# Editing a minibinder against an EthD domain-containing protein

The target is a bacterial EthD domain-containing protein.

Target sequence: MVRLVLRRYLTVGRTLSMIKLVMCVRRRPDLSRAEFQDYWFNHHGPLFRKFAETYKAIRYIQSHTINTPFNDKVRKVRGMSEEEYDGIAEIWWKSEKDFIEAISSSEGEKLRTVFLEDEAKFLDFTRSTAFFTEEHVLVPVGD

Starting binder sequence: SKASPNESPAEKSMRIAKQRLKRQDELKAIVEKQHAEGLASGKLSPEEVEADYRRKLAIIFVDLV

Predicted structure:
């Protein structure tokens, strides 16, 4: 059972077809957060960067969860879940067309093995999630 | 597809990765067979196959079964 989660959308004066994959990731339970984040940035990150052009990705950002008492406080004040992710990965493509072309190509097919097997070295797949998003800028950078 | 009772977290994550890759290959083969049959029967043109193949592969490769 697979669904296309991509939808028609409008972006005023911007690239109308840009899409982003957001991955909210949790570490394998046998790793510390530090060990997970070290592998993620220092091994997985360079692996992705090496193949980013082939994958047609135009931007890749890792946001690493930091150990700050503000995390618990923000969640407690808002009655949110106490579970937290160890980080967020974001990958941008210029368009859905570029994403489809990349992932369905011969080279993209080979890269799915490379990335998924490397993710197995640090991710807990059953406690991580992912979804596509469309960005809506409310406060632009440089304003 | 079977978890071992003594499976480590590393073994679990690698097993899941390999299971997903295998499932994706199986689904890809099904799509390719359907396209070959459609071309042979005249129900599909090469252009229809190309467009449908790209879309279906994208769905299969993001499938987190």
């Amino acid at each position: 059972m697979v669904r296309l989660v991509l939808r028609r959308y409008l972006t005023v004066g911007r690239t109308l077809s840009m899409i982003k994959l957001v991955m909210c990731v949790r570490r394998r339970p046998d790793l510390s957060r530090a060990e997970f984040q070290d592998y993620w940035f220092n091994h997985h990150g360079p692996l992705f960067r090496k193949f980013a052009e082939t994958y047609k990705a135009i931007r890749y950002i890792q946001s690493h969860t930091i150990n700050t008492p503000f995390n618990d406080k923000v969640r407690k004040v808002r009655g949110m879940s106490e579970e937290e992710y160890d980080g967020i990965a974001e990958i941008w493509w210029k368009s859905e067309k570029d994403f489809i072309e990349a992932i369905s190509s011969s080279e993209g097919e080979k890269l799915r093995t490379v990335f998924l097997e490397d993710e197995a070295k640090f991710l807990d797949f059953t406690r991580s999630t992912a979804f596509f998003t469309e960005e809506h800028v409310l406060v632009p950078v440089g304003d | 597809s079977k978890a071992s009772p003594n499976e480590s977290p590393a073994e679990k994550s690698m097993r899941i990765a390999k299971q997903r890759l295998k499932r994706q290959d199986e689904l890809k083969a099904i799509v390719e067979k359907q396209h070959a049959e459609g071309l042979a029967s005249g129900k599909l043109s090469p252009e229809e196959v190309e467009a449908d193949y790209r879309r279906k592969l994208a769905i299969i490769f993001v499938d987190l079964v």

Every structure and binding outcome described here is computed, and none has been measured.

## 1. Val65 to Thr

The first candidate changes the binder's C-terminal Val65, which has no persistent contact with the target, to Thr. Computed binding stays about level. Thr65 finds no steady partner either, which may explain why the added hydroxyl matters so little. The starting design remains the current lead.

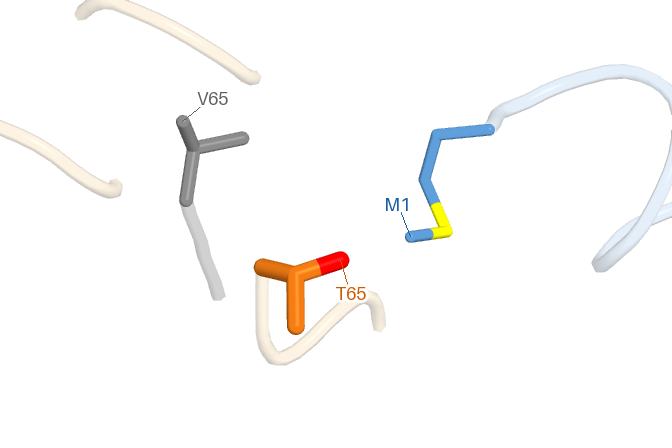
Val65 to Thr near target Met1, with the old side chain in gray, the new one in orange and the target in blue. The close-ups each come from a single predicted structure, whose polar contacts are dashed; a bond that most other predictions lack is treated as absent in the text.

## 2. Arg20 to Ile

Arg20, in the binder's first helix, only grazes target Leu116 and Phe125, and is changed to Ile. The predicted effect is neutral. Ile20 settles against Leu116, but this nonpolar contact brings no clear benefit here, and the edit is set aside.

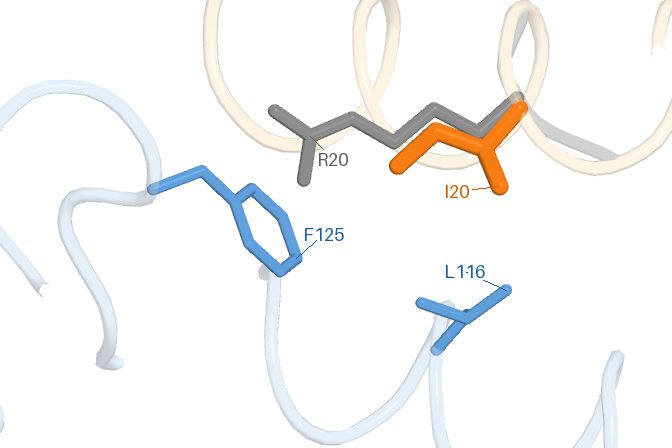
Arg20 to Ile beside target Leu116 and Phe125.

## 3. Ala10 to His

This edit puts His in place of Ala10, a first-helix residue just within reach of target Arg28. The modelled interface deteriorates sharply, and the edit is dropped. The binder can no longer be placed reliably, so there are no new contacts to examine. Possibly a ring does not fit where the methyl group sits.

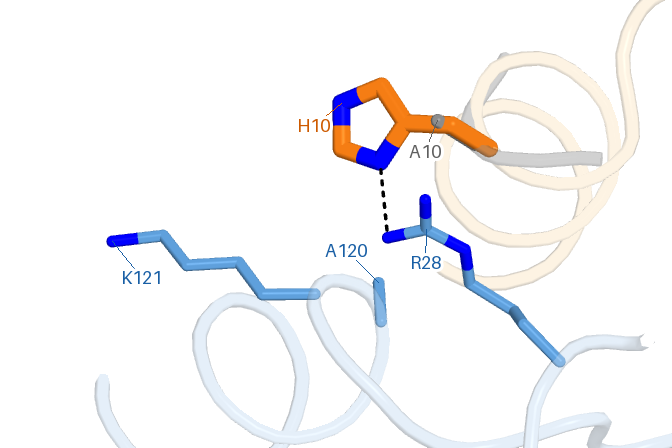
Ala10 to His with target Arg28, Ala120 and Lys121.

## 4. Phe61 to His

In the binder's second helix, Phe61 rests against target Ile103, Glu109 and Arg112. With His in its place, the modelled interaction is about as strong as before. His61 lies against target Tyr55, Ile103 and Arg112, hydrogen bonding to Tyr55 and the Ile103 backbone. These bonds may compensate for a smaller, less hydrophobic ring. The current lead keeps Phe.

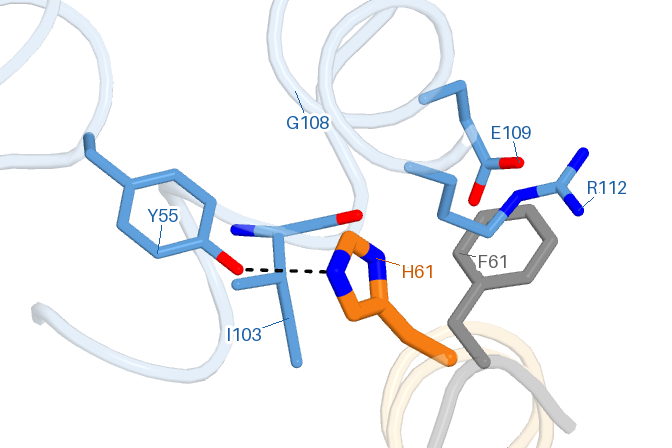
Phe61 to His among target Tyr55, Ile103, Glu109 and Arg112.

## 5. Lys28 to Val

Lys28 of the binder's first helix lies against target Glu109 and forms a salt bridge with it. When it becomes Val, computed binding goes down. The short, uncharged side chain makes no lasting target contact, so the missing ion pair is the likely cause. Lys28 stays.

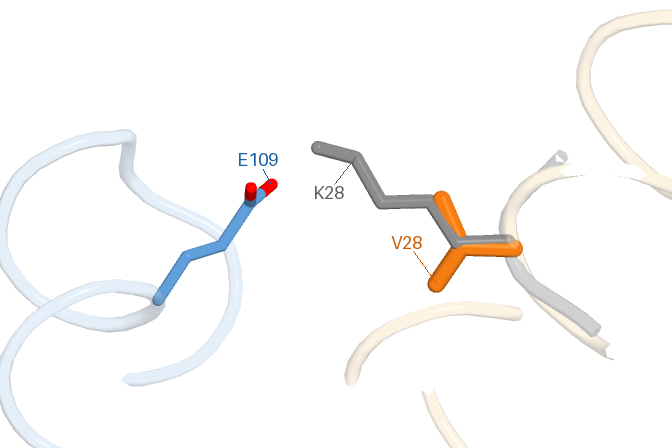
Lys28 to Val opposite target Glu109.

## 6. Asp25 to Glu

Asp25, in the same helix, forms a salt bridge with target Arg112 while sitting near the like-charged target Glu109. Lengthening it to Glu has a negative predicted effect. Glu25 remains near Glu109 but loses the bridge, and binder Leu21 also loses contact with Arg112. The extra methylene seems to forfeit the attraction while preserving the repulsion, and Asp is retained.

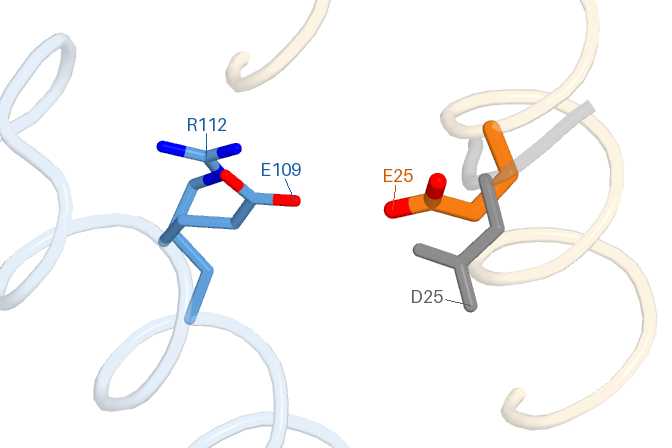
Asp25 to Glu with target Glu109 and Arg112.

## 7. Met14 to Leu

Here Leu replaces Met14, which reaches from the binder's first helix to target Glu117 and Ala120. The modelled interaction gets much weaker, and the edit is discarded. No dependable bound arrangement emerges, so any reason is tentative: branched Leu may fit this surface less easily than the longer, flexible Met.

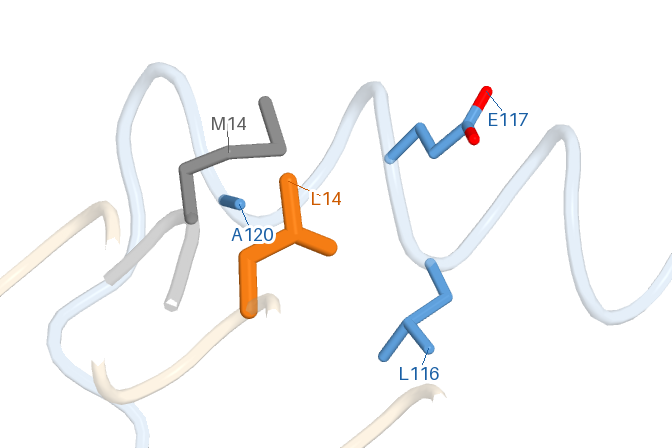
Met14 to Leu near target Leu116, Glu117 and Ala120.

## 8. Ala40 to Lys

Binder Ala40, a first-helix residue with no regular target partner, becomes Lys. Computed binding hardly moves. Lys40 is also clear of the target, presumably too distant for its charge to count, and the current lead is unchanged.

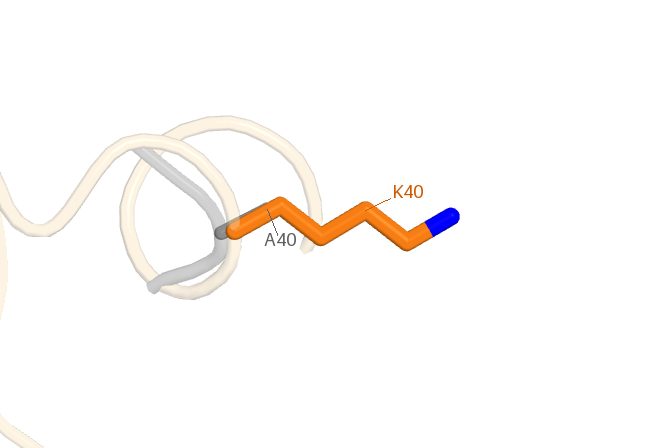
Ala40 to Lys, with no target residue close enough to draw.

## 9. Asp63 to Asn

Asp63, in the binder's C-terminal loop, makes no sustained target contact and is changed to Asn. The modelled interface improves. Asn63 brushes target Leu116, while binder Arg54 gains hydrogen bonds to target Ser104 and the Glu101 backbone, and binder Ala58 meets target Ile103. A neutral amide is probably easier to seat beside a hydrophobic residue than a carboxylate is. This candidate becomes the current lead.

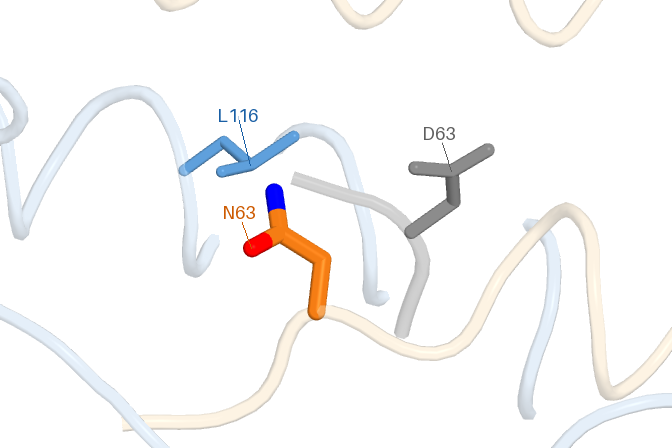
Asp63 to Asn near target Leu116, with the old binder superimposed on the new pose.

## 10. Leu21 to Lys

Leu21 of the binder's first helix nestles among target Arg112, Thr113 and Leu116. On changing it to Lys, computed binding goes down steeply. Lys21 keeps only Thr113, and binder Arg54 loses its two hydrogen bonds, although binder Lys12 gains one to target Thr126. A positive charge probably suits neither the nonpolar Leu116 nor the positive Arg112. Leu21 is kept.

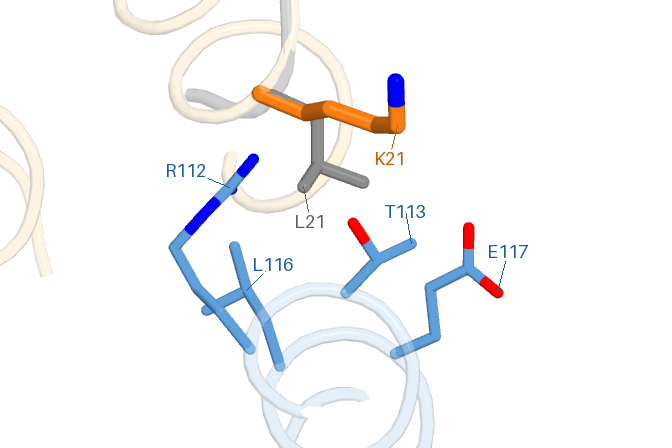
Leu21 to Lys against target Arg112, Thr113, Leu116 and Glu117.

## 11. Arg54 to Asn

Arg54, in the binder's second helix, touches target Ser104 and hydrogen bonds to it and to the Glu101 backbone. Replacing it with Asn leaves the modelled interaction about equally strong. Asn54 still touches Ser104 but makes neither bond, while the binder's tail gains contacts with target Met23, Ile91 and Arg112. Either the bonds contribute little or the tail offsets their loss. The edit is not carried forward.

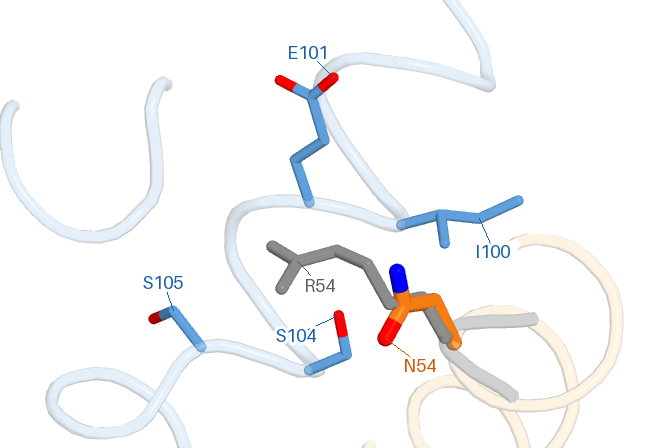
Arg54 to Asn with target Ile100, Glu101, Ser104 and Ser105.

## 12. Ala10 to Trp

Binder Ala10, still in light contact with target Arg28, now becomes Trp. The predicted effect is strongly negative. The indole presses against target Arg28 and Lys121, but binder Met14 loses target Ala120, and binder Arg54 loses its bond to target Glu101. Taken with the His result, this suggests that bulk here disturbs the seating of the helix. Ala10 stays.

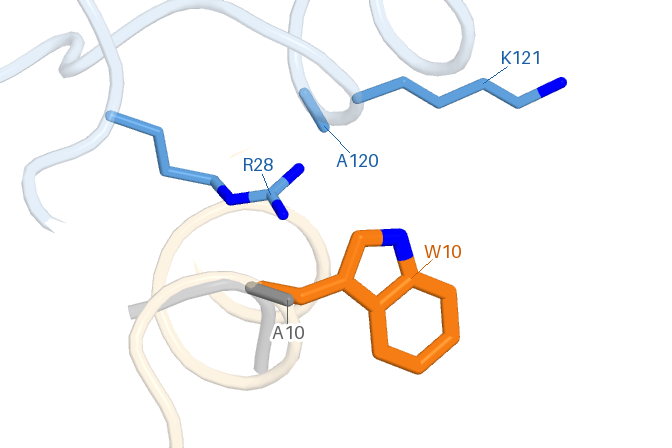
Ala10 to Trp beside target Arg28, Ala120 and Lys121.

## 13. Val31 to Ala

This candidate trims Val31, a first-helix binder residue without a stable target contact, to Ala. Computed binding goes up. Ala31 does not engage the target either, and binder Arg54 loses its bond to the target Glu101 backbone, so the contacts do not explain the gain. Alanine's greater helix propensity is one possibility. The current lead now carries Ala31 and Asn63.

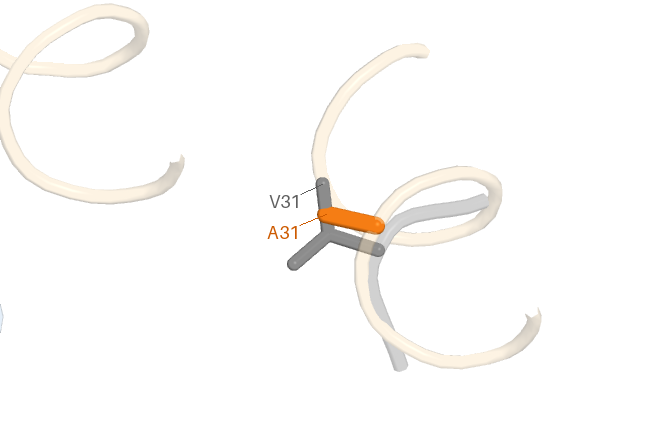
Val31 to Ala, with no target residue near enough to show.

## 14. Phe61 to Tyr

Binder Phe61, lying against target Ile103, Glu109 and Arg112, gains a hydroxyl to become Tyr. The modelled interaction gets weaker. Tyr61 keeps those neighbours and adds a hydrogen bond to Glu109, so the contacts offer no evident cause. Since the smaller polar His is tolerated, the cost may lie in the added length or in desolvating this particular hydroxyl. Phe remains.

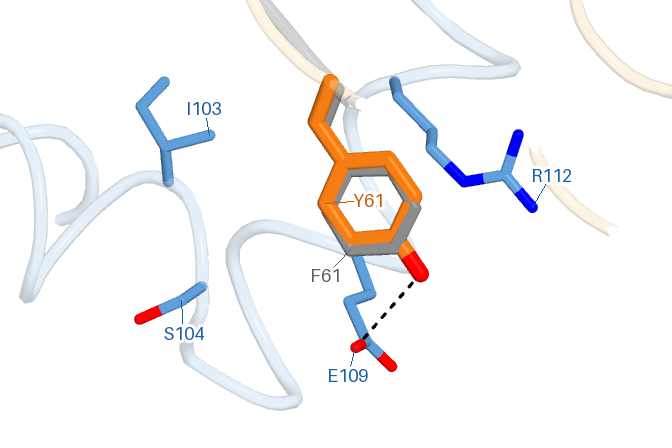
Phe61 to Tyr among target Ile103, Ser104, Glu109 and Arg112.

## 15. Met14 to Leu

Met14 to Leu is now made in the binder carrying Ala31 and Asn63, where Met still lies across target Glu117 and Ala120. The modelled interface deteriorates, though less severely than in candidate 7. Leu14 only skims both residues, supporting the idea that this site needs methionine's reach. The current lead keeps Met14.

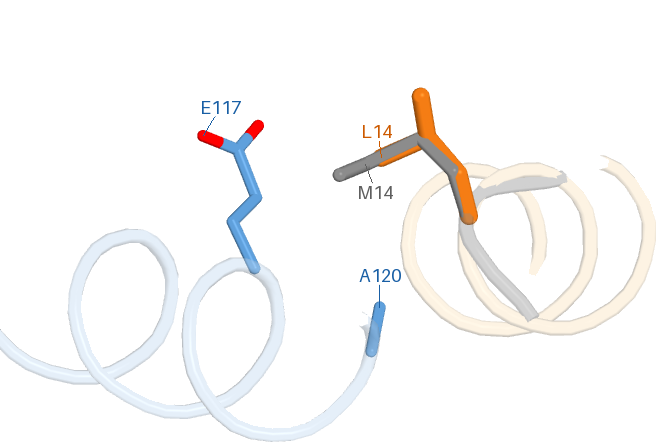
Met14 to Leu facing target Glu117 and Ala120.

## 16. Arg20 to Ile

In the current lead, Arg20 leans on target Phe125, and it is again changed to Ile. The predicted effect is positive, and the edit is kept. Ile20 engages both Leu116 and Phe125, although binder Phe61 loses target Ile103 and binder Val65 loses a backbone hydrogen bond to target Glu119. In candidate 2, Ile reaches only Leu116, so the intervening edits may let it cover this hydrophobic patch more fully.

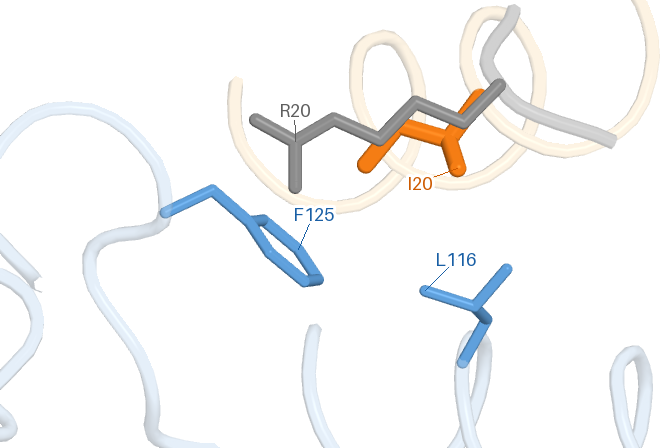
Arg20 to Ile with target Leu116 and Phe125.

## The resulting design and what the target favors

The best design is candidate 16, which combines Arg20 to Ile, Val31 to Ala and Asp63 to Asn. Its computed binding is far above that of the start, and its interface is predicted with confidence.

Final binder sequence: SKASPNESPAEKSMRIAKQILKRQDELKAIAEKQHAEGLASGKLSPEEVEADYRRKLAIIFVNLV

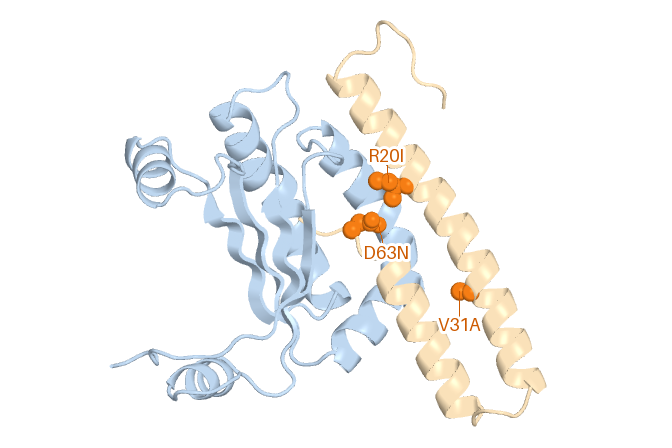
The final complex, with the target in pale blue, the binder in pale orange and the side chains that differ from the start as orange spheres.

The predictions favor a first helix that presents a nonpolar face, made of Ile16, Ala17, Ile20 and Leu21, to target Leu116 and Phe125. On one side of this patch, they prefer a small residue at binder position 10 and flexible Met at 14. On the other, they favor precisely placed charges, with binder Asp25 pairing with target Arg112 and binder Lys28 with target Glu109.

In the second helix, binder Ala58 and Ile59 cover the hydrophobic surface around target Phe99, and position 61 accepts Phe or His. The tail does better with neutral Asn than with Asp at 63. In the final model, binder Leu64 reaches target Phe48, Tyr55 and Trp93, and binder Val65 sits by target Met23, Val25 and His44, though no edit tests these tail contacts directly.

The predictions argue against large rings at binder position 10, Leu at 14, Lys at 21, a longer acid at 25, Val at 28 and Tyr at 61. An extra hydrogen bond does not by itself raise computed binding, and an edit that is neutral in one design can help in another.